The target is YbaB, a nucleoid-associated protein from Mycobacterium. The site is a stretch of strands with neighbouring loops and helices, and the binder is an antibody Fv.

Target sequence: MRPEVEQLLQQWNSVLSLLDEQVERMRTEAFAVSDQTGTVEITVNGQLRLVDLRIDPGILGLGAQEVSERINEALSEAMVFANENVDAEVSELESRVVEALAKLRDSPPAQ

Starting design: VH: EVTLKESGPALVKPTQTLTLTCTFSGFSLEYDEIAVGWIRQPPGKALEWLANIWADDDKYYNPSLKNRLTISKDTSKNQVVLTMTNMDPVDTATYYCARVKFKVINVWGQGTMVTVSS VL: DIQMTQSPSSLSASVGDRVTITCLASEDIDGELAWYQQKPGKAPKLLIYAAYVLMSGVPSRFSGSGSGTDYTLTISSLQPEDFATYYCQQYYTDLYTFGGGTKVEIK

Folding the sequences together gives this model.
């Protein structure tokens, strides 16, 4: 394989690695948010999947409607928090990909 | 809003007993999985956990200080009290109280500086 | 009693650098580890619990990882406001212990 083609493939693989890293990050990261009363905590990952729910035992006697309302509040805010973090991650990824692609275009030919 | 505030003397003489009070608001120390704890930090040094008291009155102490510490609570006043006997200049530190929830220290007081000197 | 060994004890880095802080437990703590940030003259602030769960209001450049005895706090792109001392703390037992702290200074 010609050296200039081999270098281009290696540089392209570095871009693919950046994308793979982001996908794995979104799967494994977690974001915790509580409702306004601090009695319900929702944890979601970067894919916006629910990964944990914590309920203070003291509110279980307040009835299903009240508990459900606090869950829904915490979930709504967790989605906002997770989305804000994912948006920041994607913006950083875009910058890294653009920089890596510029290096592919500007790489000097192998001699 | 959950807050905790430490109160007690700023200056203690060696061998005296230190009594610190934590007054908290925004939560009740009557539910499972809730505790109030004490942590200290000598100037320029690391954090050192001292004690926790749980809503069911279970108490845990730093083993190296266990014979000098007593923790108690008054849930009607939203207060937790720490006493530490036989104070020494090496016990000079900022003392924090904090809320523990589901085993995690998640809210800290502002801390109170206690100086032990002659 | 579970000892927490934190390294490095201090580091100096430039804005935008990736910073990694390590915490080693003397025995398996099953991911029951918290990270705190403390700025000079202030009380500590919880950043991460359960080794990797980010608290609301904490910037996404902070992340935690690890399992068993080895845990890591990472700041992906250091900012001027990240000048602080960072502590790990195990809560696997009822007898809590903190790491020795890592002072992060911005060049």
């Amino acid at each position: 394989m010609r050296p200039e083609v081999e270098q281009l493939l290696q540089q392209w693989n570095s871009v693919l690695s950046l994308l793979d890293e982001q996908v794995e990050r979104m799967r494994t990261e977690a974001f915790a948010v509580s409702d306004q009363t601090g009695t319900v905590e929702i944890t979601v990952n970067g894919q916006l999947r629910l990964v944990d729910l914590r309920i203070d035992p003291g509110i279980l006697g307040l009835g299903a409607q009240e508990v459900s309302e606090r869950i829904n509040e915490a979930l709504s805010e967790a989605m906002v928090f997770a989305n804000e973090n994912v948006d920041a991650e994607v913006s950083e990824l875009e910058s890294r990909v653009v920089e890596a692609l510029a290096k592919l275009r500007d790489s000097p030919p192998a001699q | 809003e959950v807050t905790l505030k430490e109160s007690g003397p700023a200056l203690v003489k060696p061998t005296q007993t230190l009594t610190l009070t934590c007054t908290f608001s925004g939560f009740s120390l009557e539910y499972d999985e809730i505790a109030v704890g004490w942590i200290r930090q000598p100037p320029g040094k690391a954090l050192e956990w001292l004690a926790n008291i749980w809503a069911d009155d279970d108490k845990y102490y730093n083993p190296s200080l266990k014979n000098r510490l007593t923790i108690s609570k008054d849930t009607s006043k939203n207060q937790v009290v720490l006493t530490m006997t036989n104070m020494d200049p090496v016990d000079t530190a900022t003392y924090y109280c904090a809320r523990v929830k589901f085993k995690v220290i998640n809210v800290w007081g502002q801390g109170t500086m206690v100086t032990v000197s002659s | 009693d579970i000892q927490m060994t934190q390294s490095p004890s201090s580091l100096s880095a430039s804005v935008g650098d990736r910073v990694t802080i390590t915490c080693l437990a003397s025995e398996d703590i099953d991911g029951e580890l918290a990270w705190y940030q403390q700025k000079p003259g202030k009380a500590p602030k919880l950043l991460i619990y359960a080794a990797y769960v980010l608290m609301s209001g904490v910037p996404s450049r902070f992340s935690g990882s690890g399992s068993g005895t080895d845990y890591t706090l990472t700041i992906s792109s250091l900012q001027p406001e990240d000048f602080a001392t960072y502590y790990c703390q195990q809560y696997y037992t009822d007898l809590y212990t903190f790491g020795g702290g890592t002072k992060v200074e911005i060049k």

Binder residues are marked HC (heavy chain) or LC (light chain), and unmarked residues belong to the target. Numbering is sequential along each chain. Every structure here is predicted, and every verdict on binding is calculated from those structures, not measured.

At the start, the binder's CDR-L2 forms backbone hydrogen bonds with Ala30 and Ala32, LC Tyr49 hydrogen-bonds to Glu41, and the HC loops meet Gly38, Arg54, Asp56 and Gly58.

What does HC Lys101 to Thr do in CDR-H3?

Prediction: The mutant is expected to bind more tightly and becomes the running best. Lysine forms a salt bridge with Asp56 and a hydrogen bond to the Gly38 backbone, whereas threonine only grazes Gly38. However, HC Tyr31 gains contact with Thr39, Asp56 and Ile59, so the shorter side chain may let the neighbouring loop settle closer.

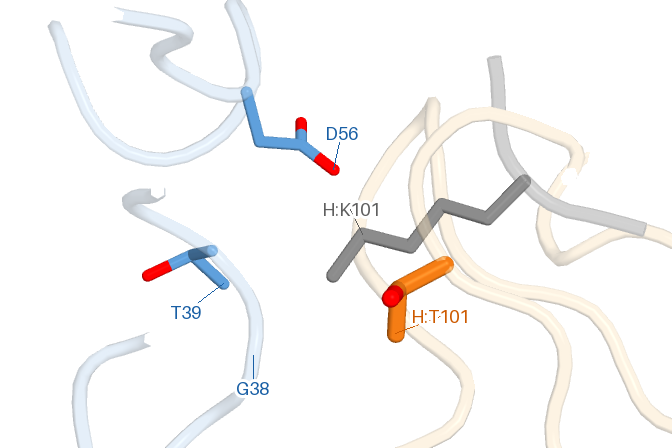
HC Lys101 to Thr near Gly38, Thr39 and Asp56, with the old side chain gray, the new orange and the target blue. The close-ups each come from a single predicted structure, whose polar contacts are dashed; the text counts only contacts that most of the models share.

What about LC Tyr49 to His in the framework, with LC Thr93 to Asp in CDR-L3?

Prediction: The calculation favors the pair, and both are kept. The smaller histidine retains the hydrogen bond to Glu41 without tyrosine's packing against Ala32 and Glu41. LC position 93 makes no lasting contact either way, and the two contributions cannot be separated.

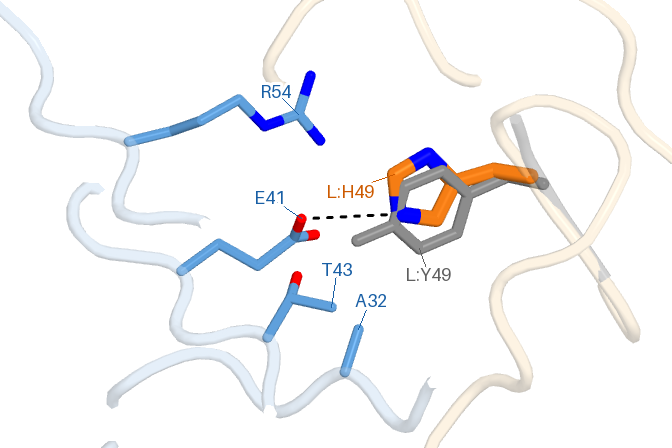
LC Tyr49 to His beside Ala32, Glu41, Thr43 and Arg54.

How do HC Tyr31 to Asn, HC Arg99 to His, LC Leu54 to Tyr and LC Ser56 to Asp fare together?

Prediction: This mutant is predicted to bind far worse and is dropped. The original residues span the site: HC Tyr31 and HC Arg99 lie at the Gly38 end, while LC Leu54 and LC Ser56 bond to the Ala32 backbone and touch Phe81. The mutant cannot be placed reliably, so no single mutation can be blamed.

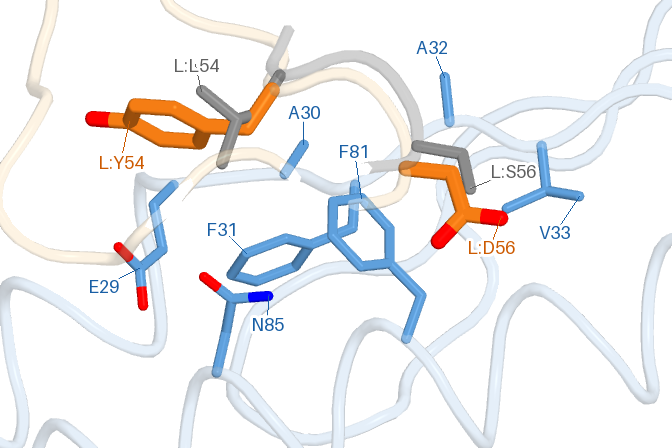
LC Leu54 to Tyr and LC Ser56 to Asp near Phe31, Ala32 and Phe81.

What if CDR-H1 takes HC Tyr31 to Lys and HC Glu33 to His?

Prediction: Computed binding is much weaker, and the running best stands. The mutations remove a ring resting on Gly58 and Ile59 and alter a residue whose backbone bonds to Asp56. No trustworthy arrangement emerges to show what replaces those contacts.

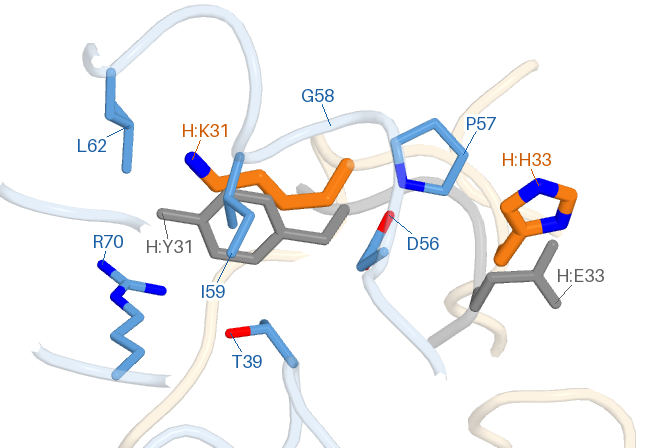
HC Tyr31 to Lys and HC Glu33 to His near Asp56, Gly58 and Ile59.

And HC Asp32 to Glu alone, in the same loop?

Prediction: The calculation strongly disfavors it, so aspartate stays. HC Asp32 hydrogen-bonds through its backbone to Asp56 despite their like charges. Glutamate adds just one methylene, yet leaves the binding geometry uncertain, suggesting that this loop depends on the shorter side chain's fit.

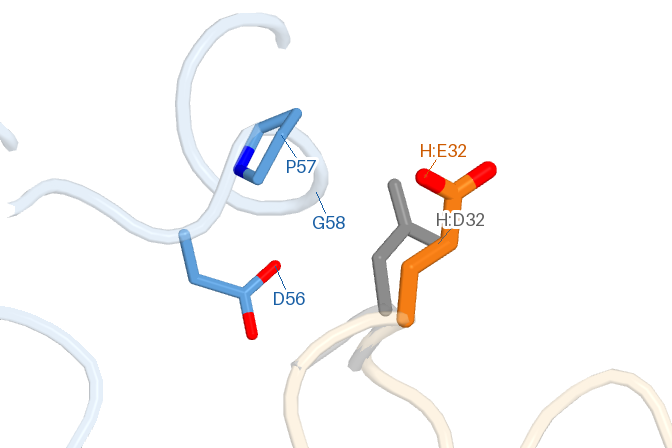
HC Asp32 to Glu, overlaid on the earlier pose, beside Asp56, Pro57 and Gly58.

What comes of combining HC Glu33 to Met, HC Ala35 to Gly, HC Val104 to Thr and LC His49 to Arg?

Prediction: The set is predicted to strengthen binding, and all four carry forward. Where histidine offers a hydrogen bond to Glu41, arginine makes a salt bridge, also bonding to Thr43 and lying against the like-charged Arg54. Methionine keeps the backbone bond to Asp56 while removing a negative charge near it. Both changes plausibly suit these acidic residues, though neither is isolated. HC positions 35 and 104 make no persistent contact.

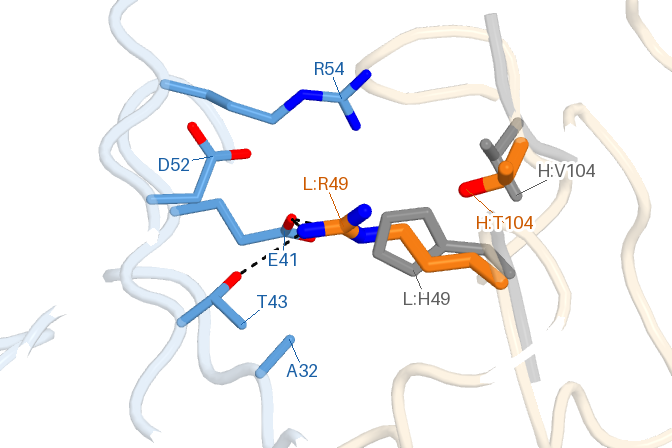
LC His49 to Arg and HC Val104 to Thr, with Glu41, Thr43 and Arg54.

Does LC Tyr52 to Phe in CDR-L2 change anything?

Prediction: Modelled binding is about the same, and tyrosine stays. Either ring rests against Ala30, so the hydroxyl appears dispensable.

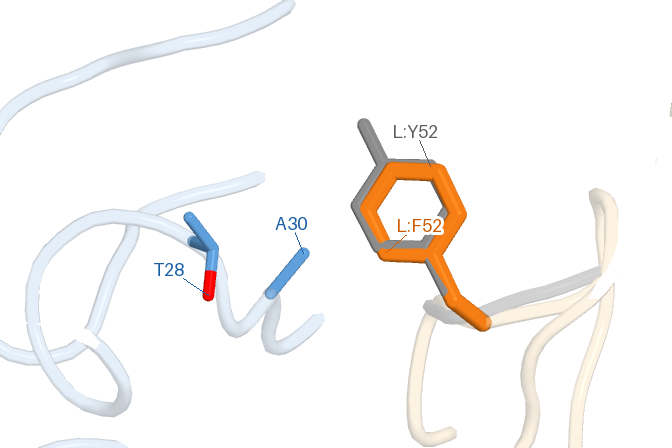
LC Tyr52 to Phe beside Thr28 and Ala30.

How does HC Tyr31 to Ile fare with HC Thr101 to Asn?

Prediction: The mutant is expected to bind more weakly and is set aside. Isoleucine touches Asp56 in place of tyrosine's Thr39, Gly58 and Ile59. Asparagine gains a hydrogen bond to the Gly38 backbone, but HC Phe102 and LC Arg49 both lose packing against Glu41. The new bond may not repay those losses.

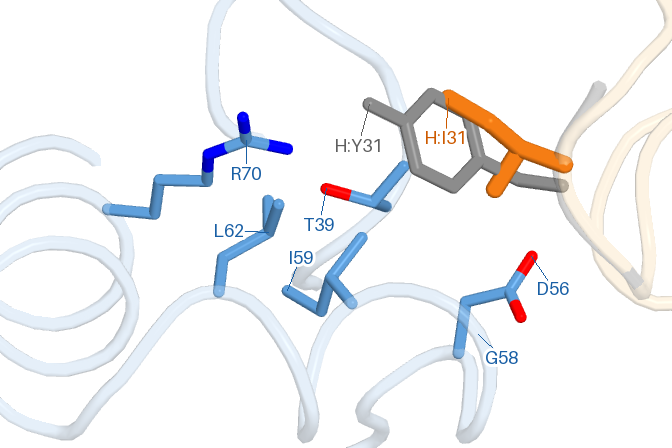
HC Tyr31 to Ile near Thr39, Asp56, Gly58 and Ile59.

What does LC Met55 to Val do in CDR-L2?

Prediction: It is predicted to bind better and becomes the running best. Methionine only brushes Ala32, Glu41 and Phe81, and valine only Ala32 and Phe81, so contacts do not explain the gain. A beta-branched residue might steady the extended backbone that pairs with the target strand.

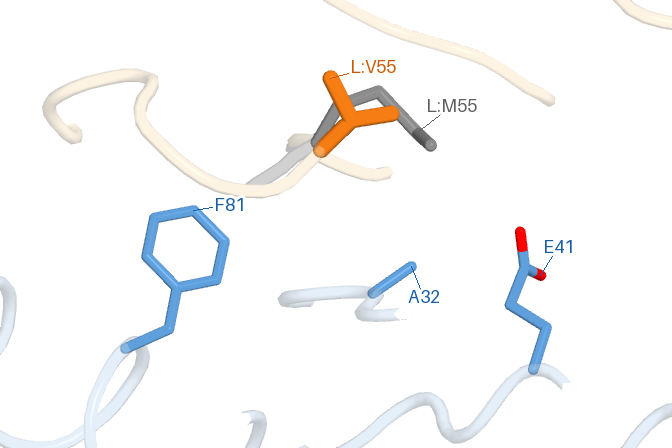
LC Met55 to Val near Ala32, Glu41 and Phe81.

What happens with HC Tyr31 to Ala alone?

Prediction: Calculated binding is essentially unchanged, and the mutation is not kept. The ring's contacts with Thr39, Gly58 and Ile59 disappear, but alanine meets Asp56 and HC Asp32 picks up Gly58, perhaps compensating. Losing the ring therefore seems insufficient to explain the earlier setbacks involving this position.

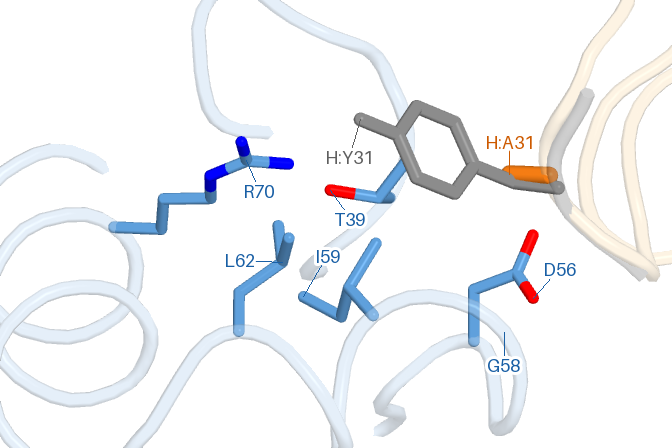
HC Tyr31 to Ala near Thr39, Asp56, Gly58 and Ile59.

What about LC Val53 to Ile with LC Val55 to Met?

Prediction: The pair is predicted to weaken binding, so both valines remain. Isoleucine adds Thr43 to valine's contacts with Ala30 and Ala32, and methionine sits more firmly on Ala32. The extra contact does not account for the result, but undoing the favored LC Val55 could.

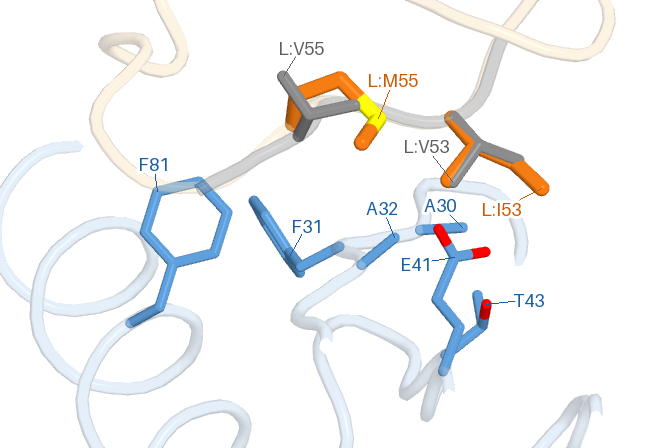
LC Val53 to Ile and LC Val55 to Met near Ala30, Ala32 and Thr43.

What follows from HC Ile34 to Leu in CDR-H1 and HC Phe102 to Leu in CDR-H3?

Prediction: Binding is computed to be far worse, and neither is kept. Phenylalanine spreads across Thr39, Glu41, Arg54, Ile55 and Asp56, while its replacement reaches only Glu41 and Arg54. LC Arg49 also loses its packing. HC position 34 is marginal to the interface in both forms, making the missing ring the likelier cause.

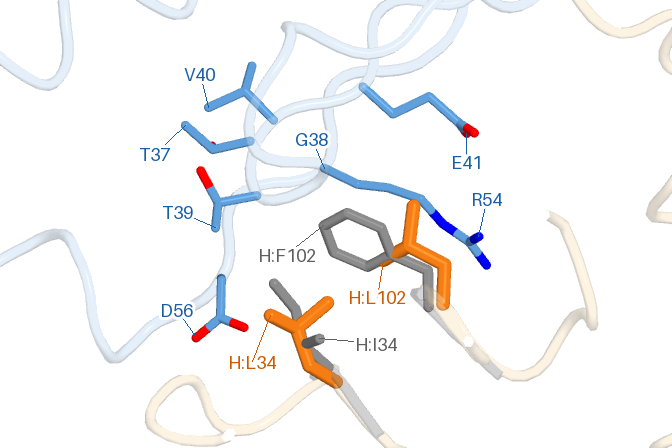
HC Phe102 to Leu and HC Ile34 to Leu near Thr39, Glu41, Arg54 and Asp56.

How do HC Met33 to Asp and LC Arg49 to Tyr perform?

Prediction: The calculation disfavors them, leaving the running best in place. Aspartate keeps the backbone bond but puts a negative charge beside Asp56. Tyrosine packs against Ala32, Glu41 and Arg54 and hydrogen-bonds to Glu41, yet lacks arginine's salt bridge and bond to Thr43. Poorer charge matching at either position could be responsible.

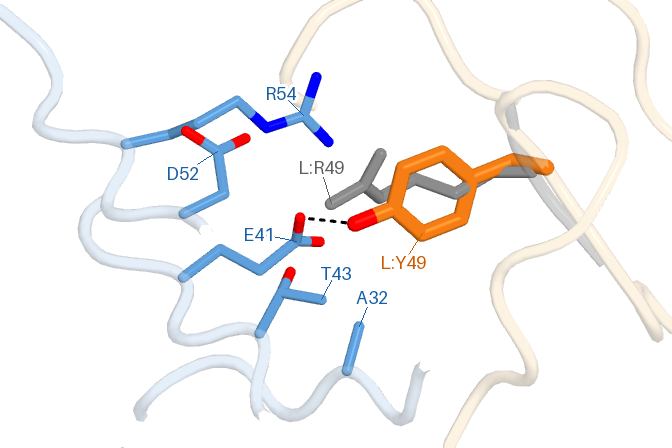
LC Arg49 to Tyr beside Ala32, Glu41, Thr43 and Arg54.

What is the effect of LC Ser56 to Val in CDR-L2?

Prediction: Expected binding holds about level, and serine stays. Valine adds nonpolar contact with Val33 and Phe81 to no evident benefit. Both residues make the backbone bond to Ala32, which may be this position's main role.

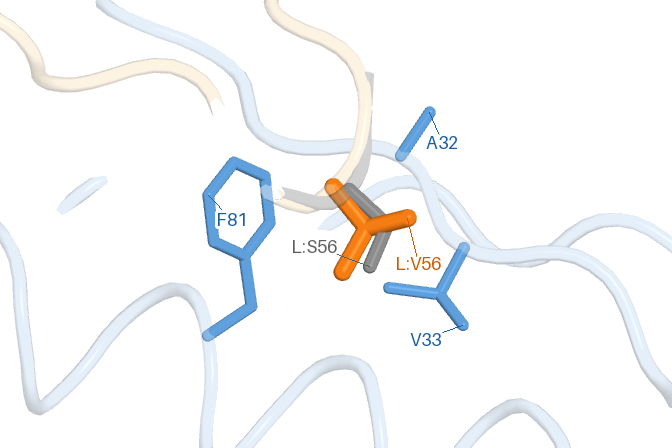
LC Ser56 to Val near Ala32, Val33 and Phe81.

What if HC Phe102 to Met joins LC Arg49 to His, LC Val55 to Ile and LC Ser56 to Thr?

Prediction: The mutant is predicted to bind much more weakly and is discarded. Methionine covers much of phenylalanine's patch and adds a backbone bond to Arg54, but loses Glu41. Histidine retains only a hydrogen bond to Glu41. Isoleucine remains peripheral, and threonine still bonds to the Ala32 backbone. Losing the ring and the salt bridge together is a plausible cause.

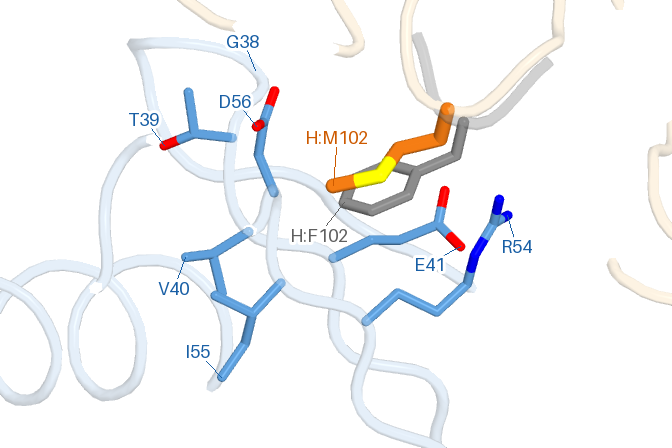
HC Phe102 to Met near Thr39, Glu41, Arg54 and Asp56.

The best design overall is the one reached with LC Met55 to Val, and it is predicted to bind far better than the start. It also carries HC Glu33 to Met, HC Ala35 to Gly, HC Lys101 to Thr, HC Val104 to Thr, LC Tyr49 to Arg and LC Thr93 to Asp.

Final design: VH: EVTLKESGPALVKPTQTLTLTCTFSGFSLEYDMIGVGWIRQPPGKALEWLANIWADDDKYYNPSLKNRLTISKDTSKNQVVLTMTNMDPVDTATYYCARVTFKTINVWGQGTMVTVSS VL: DIQMTQSPSSLSASVGDRVTITCLASEDIDGELAWYQQKPGKAPKLLIRAAYVLVSGVPSRFSGSGSGTDYTLTISSLQPEDFATYYCQQYYDDLYTFGGGTKVEIK

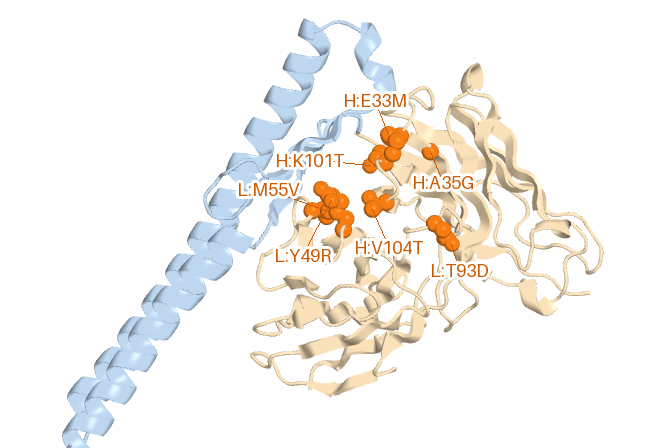
The final complex, with the target pale blue, the binder pale orange and side chains changed from the start as orange spheres.

What does this target want from a binder?

The predictions favor backbone hydrogen bonds across the site: LC Leu54 and LC Ser56 along the strand containing Ala32, HC Asp32 and HC Met33 at Asp56, and the framework's LC Val58 and LC Ser60 at Asn85. In the middle, they favor a broad aromatic ring at HC 102 and an arginine at LC 49 that reaches Glu41, with an uncharged HC 33 facing Asp56, although these preferences come from combined mutations. Single mutations support compact, beta-branched residues, specifically threonine at HC 101 and valine at LC 55.

Alanine at HC 31, phenylalanine at LC 52 and valine at LC 56 are each tolerated. The calculations argue against lengthening HC Asp32 and, less directly, against replacing HC Phe102, giving up the Glu41 salt bridge or placing another acid beside Asp56. Added contact alone does not reliably improve predicted binding.